The starting design is a nanobody that sets its three CDR loops, and a little of its framework, against the strands and adjoining loops of its target, a beta-lactamase-inhibitor-like PepSY-like domain-containing protein from a Bacteroidota bacterium.

Target sequence: MHPVSAQAPIDNKSIPESVKKNFADKFPSVQNPIWTQPSPGFLETNFVFEKHYIEVMFSTFGDWVSTDTKLKVEEFPASATAYLASNISGGKITGYFKSETMKGIGFYAEVKESGKIFTYTFDADGNFLSKVEEEE

Starting nanobody: EVQLQESGGGLVQAGGSLRLSCAASGRISRIAIMGWFRQAPGKEREFVAEISLYTSYTYYADSVKGRFTISRDNAKNTVYLQMNSLKPEDTAVYYCAALRTGFSATYYWGQGTQVTVSS

Co-folded model of the target and the binder:
């Protein structure tokens, strides 16, 4: 099924001033971010910050919602890496990520396995939580 | 796989109320936003309301502001749409939607529930 979401960059003039201000306060070294609107009430942008690729979501009211960070394998929790090594069968790990929200930190990895793409999710301590098949 | 189960649709007279529910199950990590869209016969699917599961912020289409309220049950993966002061133009199939965020944002959809508002 084709996703129903806004994919095209949004004109900077259409971004609420509160979002721009709060983004600049949180990421002062990132200039001229390009925004997309994955849903009517939420905006997201991605960029390099402190040597990591990150994706950030704000509400249209200017509140920070989440920050997702692409990690190097050595930055992933060792227990989570061990779980993946023991539980993927012939699969290839294609990415490691940290998720941060007001409720805390989590981790997830993308794995290509048996011709399918899966997301493995772990809590802040690296304990396994779930395996989810990605839809194309 | 995320499964979305809608309930609460039906037939109601203009001025009446209905409450829709949507329960999410399966692999729901990184589902950050849930909401409702609707599609009337011969029209494109349109946004109705959404809520962040992280922050509880809400957003509504202008056509439903003040009449519809989206809410969530913090103990369950369930969102509700309270629809008050219903009008015949609210007649549509209502779809629950869940947005998984991050580097590959994707919507998941329910099967829809019919709401019919008679004059």
């Amino acid at each position: 099924m084709h996703p129903v979401s806004a994919q095209a960059p949004i004109d900077n003039k259409s971004i609420p001033e509160s979002v721009k201000k709060n983004f600049a306060d949180k990421f002062p070294s990132v200039q001229n971010p390009i925004w997309t609107q994955p849903s009517p009430g939420f905006l997201e942008t991605n960029f390099v910050f402190e040597k990591h690729y990150i994706e950030v979501m704000f509400s249209t009211f200017g509140d920070w919602v989440s920050t997702d960070t692409k990690l190097k394998v050595e930055e992933f929790p060792a227990s989570a890496t061990a779980y993946l090594a023991s539980n993927i069968s012939g699969g290839k790990i294609t990415g490691y990520f940290k998720s941060e929200t007001m409720k805390g930190i989590g981790f997830y990895a993308e794995v290509k396995e048996s011709g399918k793409i899966f997301t493995y999710t772990f809590d802040a301590d690296g304990n396994f939580l779930s395996k989810v098949e990605e839809e194309e | 796989e995320v499964q979305l189960q809608e309930s609460g649709g039906g037939l109601v007279q203009a001025g009446g109320s209905l409450r829709l529910s949507c329960a999410a199950s399966g692999r729901i990590s990184r589902i950050a936003i849930m909401g409702w869209f609707r599609q009337a016969p011969g029209k494109e699917r349109e946004f109705v309301a959404e809520i962040s599961l992280y922050t509880s912020y809400t957003y509504y289409a202008d056509s439903v502001k003040g009449r519809f309220t989206i809410s969530r049950d913090n103990a369950k993966n369930t969102v509700y749409l309270q629809m008050n002061s219903l009008k015949p133009e609210d007649t549509a199939v209502y779809y629950c939607a869940a947005l998984r965020t991050g580097f590959s944002a994707t919507y998941y959809w329910g099967q829809g529930t019919q709401v019919t508002v008679s004059s």

Residues are numbered sequentially along each chain, not by an antibody scheme. CDR1 reaches target T121 and S130, CDR2 lies against target S39 to F42 and V65, and CDR3 meets target M57 and F97. Every structure and binding effect here is a computed estimate, plausible but unmeasured. Each variant is made from, and compared with, the best design so far, and its replacements are carried forward only where stated.

Binder L53 in CDR2 only grazes target K103. What does L53->F do?

Result: The variant is predicted to bind more weakly. F53 stays just as marginal, while contacts elsewhere with target V132, V65 and D63 loosen. Nothing at position 53 itself explains the decline.

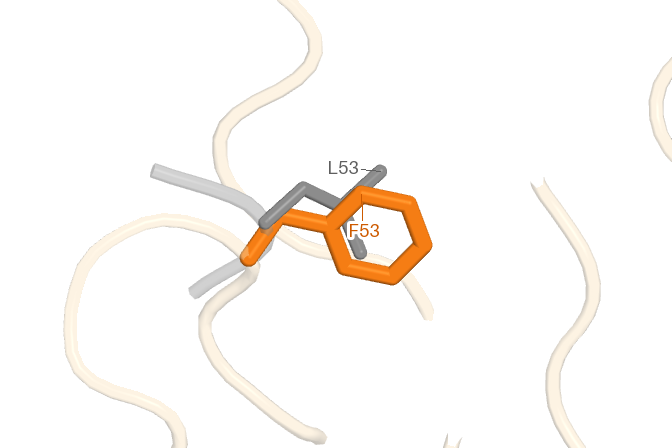
L53->F is shown with the old side chain gray and the new one orange; target residues, blue in close-ups, are too distant to appear here. Dashes in these pictures mark polar contacts in a single prediction; the text follows the consensus of the predictions, so the two can differ.

Binder E50 in CDR2 hydrogen-bonds to target S39 and the G41 backbone, and rests against F42. How does E50->W fare?

Result: Predicted binding is about the same. W50 keeps the contacts with target S39 and F42 but loses the G41 bond, suggesting that this bond is dispensable when a large ring fills the site.

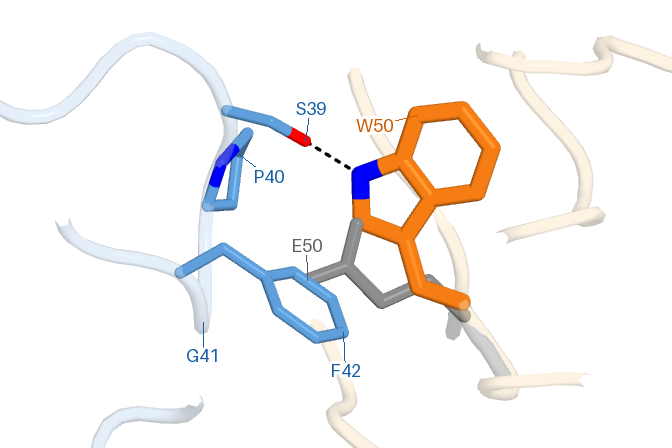
E50->W is shown with target S39, P40, G41 and F42.

Binder Y59 lies against target P40 and G41, binder R100 forms a salt bridge with target E134, and binder Y108 touches target E135. What follows from combining Y59->H, R100->V and Y108->D?

Result: The calculation disfavors the combination and yields no reliable pose. Removing a positive charge and adding a negative one near the target's acidic tail may hurt, but no single replacement can be blamed.

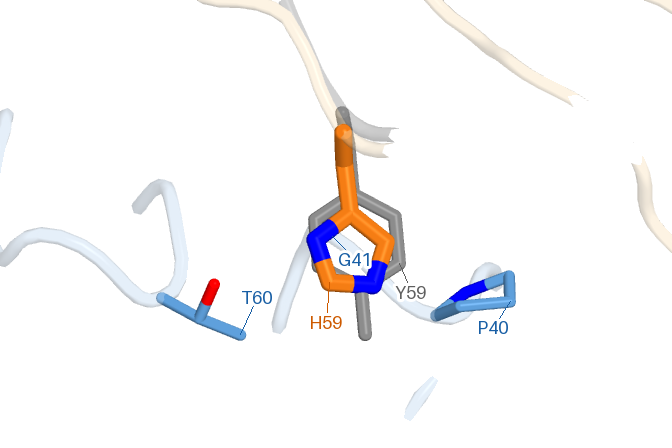
Y59->H is shown with target P40, G41 and T60.

In CDR1, binder R30 touches target Y108 and pairs with target E134. What is the effect of R30->V?

Result: It is expected to reduce affinity. V30 touches target T121 instead, probably a poor exchange for arginine's reach and salt bridge.

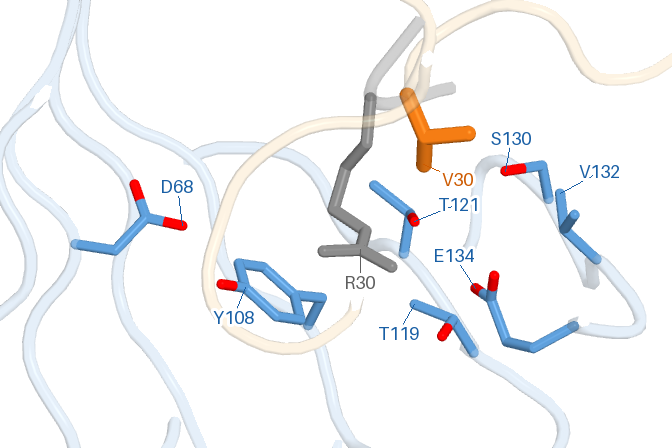
R30->V is shown with target D68, Y108, T121 and E134 among its neighbors.

What happens when R100->S alone replaces the CDR3 arginine that pairs with target E134?

Result: Weaker binding is predicted. S100 finds no lasting partner. Binder Y108 gains a hydrogen bond to target E134, which apparently cannot make up for the lost charge pair.

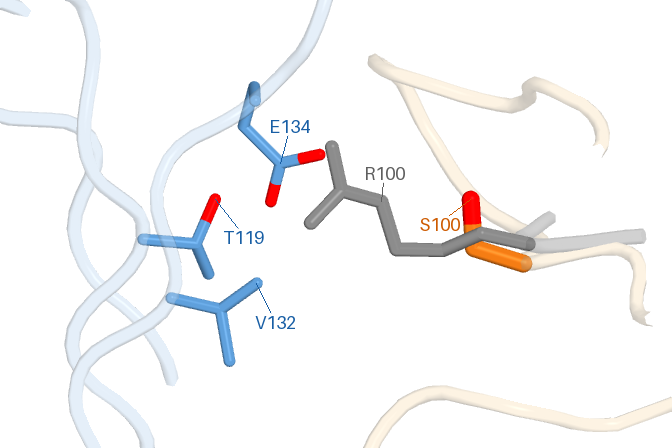
R100->S is shown with target T119, V132 and E134.

Binder S29 hydrogen-bonds to target T121 and S130, while binder L53 and Y107 only brush target K103 and P38 to P40, respectively. How do S29->V, L53->I and Y107->L fare together?

Result: This variant is predicted to bind worse, and its placement is uncertain. Valine lacks serine's hydrogen-bonding hydroxyl, though the other replacements could matter as much.

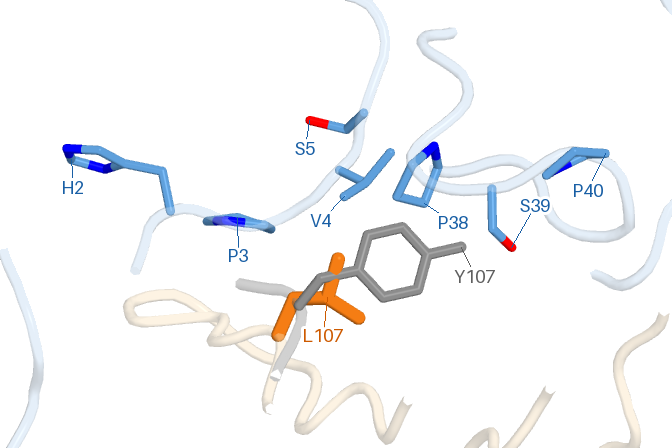
Y107->L is shown with target H2 to S5 and P38 to P40.

E50->D shortens the binder side chain that meets target S39, G41 and F42 while keeping its charge. What is the outcome?

Result: The replacement is disfavored by the calculation. D50 retains target S39 and F42 but loses the G41 bond. Tryptophan loses it too without penalty, so that loss alone is no explanation.

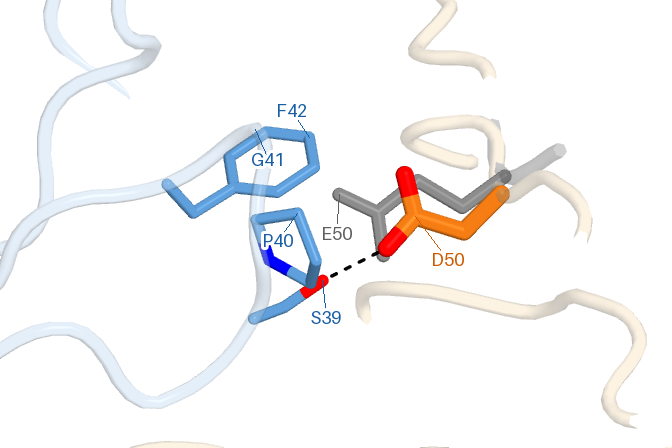
E50->D is shown with target S39, P40, G41 and F42.

Binder Y54 in CDR2 leans on target V65 and T101. What does Y54->K do?

Result: Affinity is expected to fall. K54 gains a salt bridge to target D68 and a hydrogen bond to S99, and keeps target T101, but leaves V65. The new polar contacts may not repay the lost ring packing and the cost of stripping water from a charge.

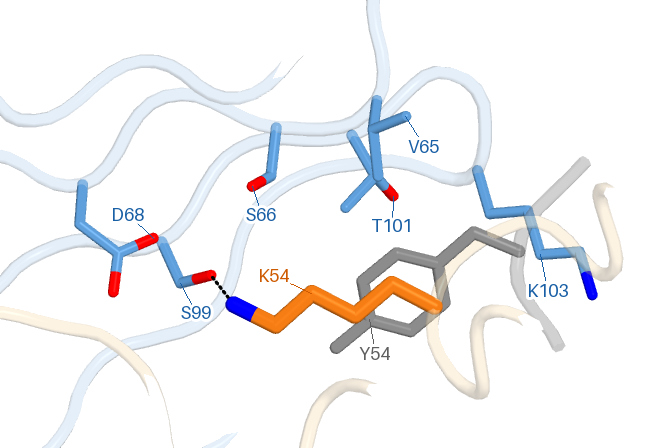
Y54->K is shown with target V65, S66, D68, S99, T101 and K103.

The ring of binder Y59 in CDR2 covers target P40 and G41. What comes of removing its hydroxyl with Y59->F?

Result: The calculation shows no clear preference. F59 covers the same residues, so the ring seems to do the work.

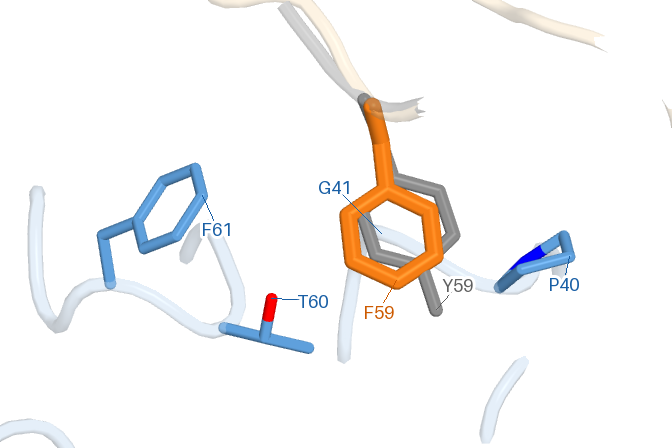
Y59->F is shown with target P40, G41, T60 and F61.

Binder I33 in CDR1 touches target F42, binder Y57 in CDR2 hydrogen-bonds to target D63, and binder T101 in CDR3 touches target M57. What do I33->M, Y57->F and T101->H do together?

Result: The variant is predicted to bind more tightly and becomes the best design so far. M33 still touches target F42, while F57 leaves target D63 for F42, S59 and F61. H101 keeps target M57 and adds hydrogen bonds to S66 and D68. Both the aromatic packing and the new bonds may help.

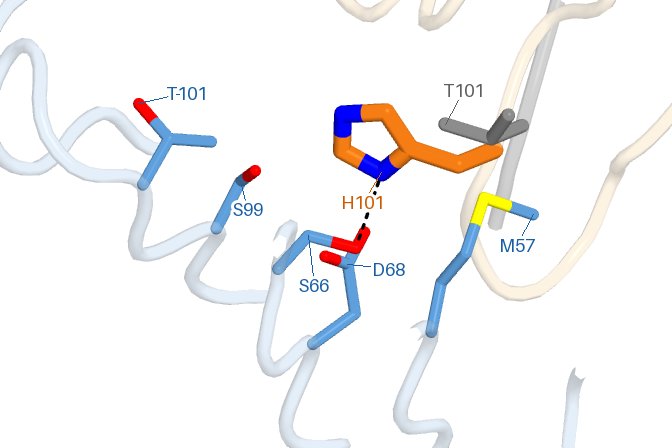
T101->H is shown with target M57, S66, D68, S99 and T101.

In this new design, binder L99 in CDR3 sits against target P38. How does L99->E fare?

Result: Much weaker binding is predicted, with no dependable pose. A carboxylate probably suits the nonpolar proline ring far less well than leucine does.

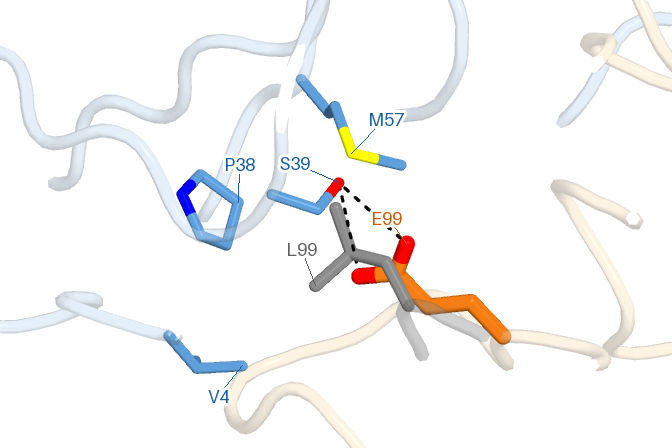
L99->E is shown with target V4, P38, S39 and M57.

Binder E50 bonds to target S39 and G41. In CDR3, F103 nestles among target strand residues including Y53, E55, K70 and F97, and binder S104 hydrogen-bonds to target E110. What follows from E50->K, F103->Y and S104->G?

Result: The set is strongly disfavored by the calculation, which cannot place the binder with confidence. The reversed charge, the added hydroxyl and the loss of serine's side chain are all possible causes.

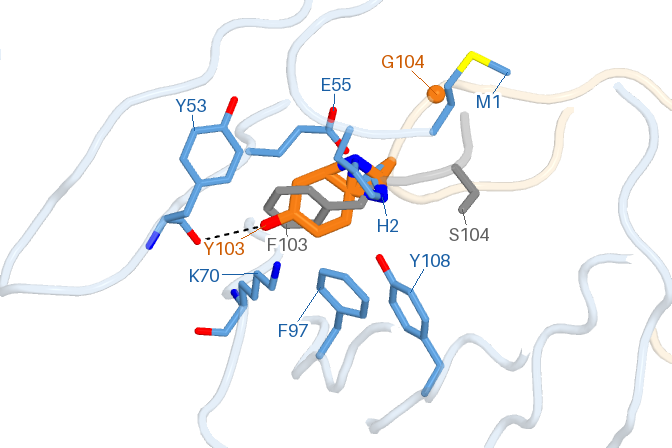
F103->Y and S104->G are shown with target M1, H2, Y53, E55, K70, F97 and Y108.

Binder M33 touches target F42. What happens when M33->I restores the original residue?

Result: The reversal is expected to enhance affinity, and this becomes the best design so far, retaining F57 and H101. I33 touches both target F42 and M57, suggesting that its branched shape fits better. The earlier gain therefore likely comes from Y57->F, T101->H or both.

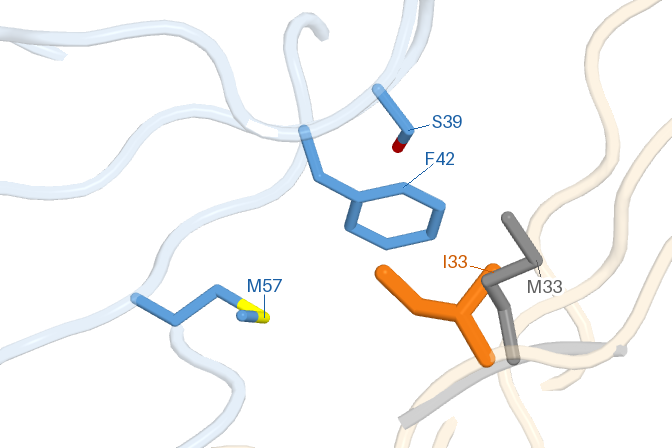
M33->I is shown with target S39, F42 and M57.

Binder S29 now hydrogen-bonds to target T121, while A105 and T106 in CDR3 have no stable partners. What do S29->E, A105->S and T106->Q do?

Result: Predicted affinity is essentially unchanged. E29 touches target T121 and L129 and bonds to S130, Q106 reaches target E135, and S105 stays free. Losses elsewhere, including a salt bridge from binder R30 to target D68, may offset the gains.

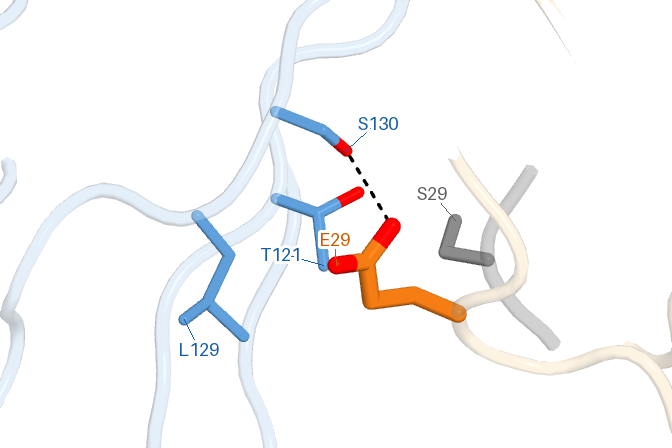
S29->E is shown with target T121, L129 and S130.

Binder F103 contacts target Y53 to E55, D68 to K70, and F97. How does F103->H fare?

Result: The variant is predicted to bind worse. H103 hydrogen-bonds to target E110 and, through its backbone, to target E55 and Y108, but keeps only F97 of the former packing. This site appears to prefer a larger, nonpolar ring.

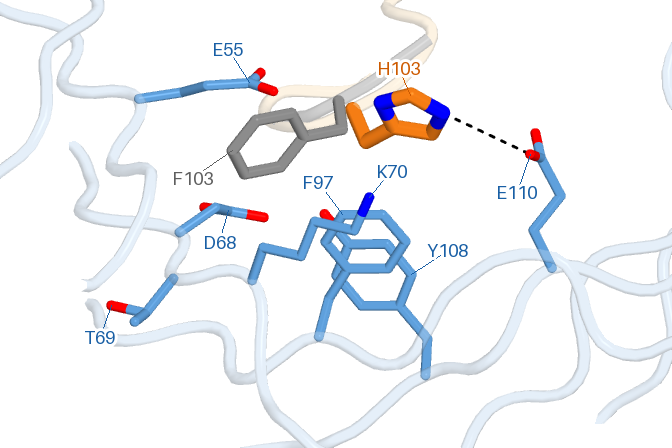
F103->H is shown with target E55, D68, T69, K70, F97, Y108 and E110.

Binder E50 bonds to target S39 and G41 and lies against F42. What is the effect of E50->H?

Result: It is expected to reduce affinity sharply. H50 bonds to target S39 and the P40 backbone but leaves G41 and F42, and binder L99 and I33 lose target P38 and M57, respectively. Both tryptophan and aspartate keep the F42 contact, so its loss may contribute, although they were tried in the starting design.

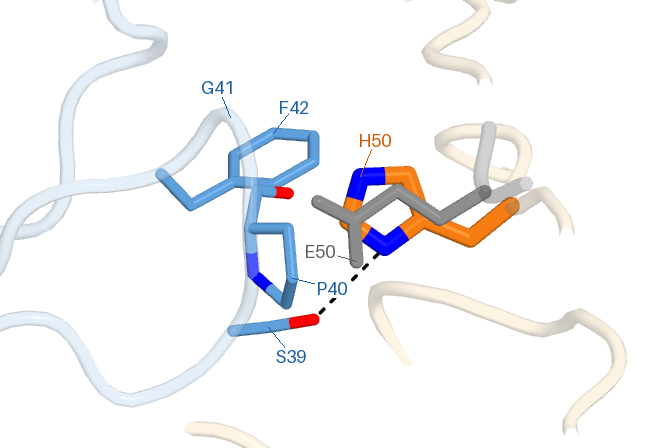
E50->H is shown with target S39, P40, G41 and F42.

The best design overall carries Y57->F and T101->H and is predicted to bind far better than the start, with a confidently modelled interface.

Final nanobody: EVQLQESGGGLVQAGGSLRLSCAASGRISRIAIMGWFRQAPGKEREFVAEISLYTSFTYYADSVKGRFTISRDNAKNTVYLQMNSLKPEDTAVYYCAALRHGFSATYYWGQGTQVTVSS

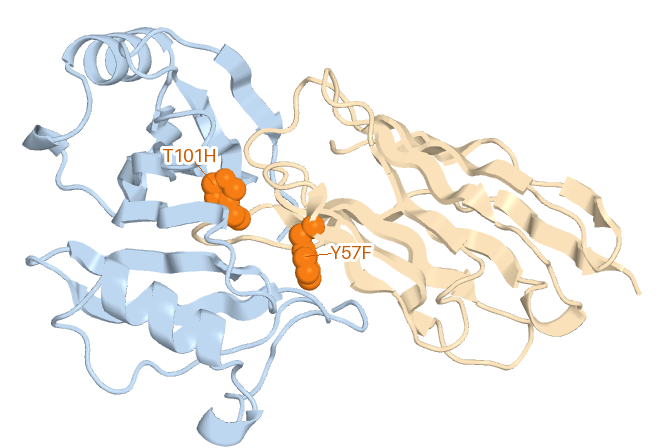
The final complex is shown with the target pale blue, the binder pale orange and the side chains that differ from the start as orange spheres.

Against this target, the predictions favor nonpolar packing supported by well-placed polar groups. Around target P38 to F42, they favor binder I33 over methionine, a nonpolar L99, and tyrosine or phenylalanine at 59. Binder position 50 accepts glutamate or tryptophan, while aspartate and especially histidine are disfavored. Binder F57 and H101 are favored as a pair, one reaching target F42 and F61, the other bonding to target S66 and D68.

The predictions also favor keeping the rings of binder Y54 and F103, and the arginines at binder positions 30 and 100 that face acidic target residues. They argue against shortening those arginines, putting an acid at 99, or trading broad aromatic packing for extra polar bonds.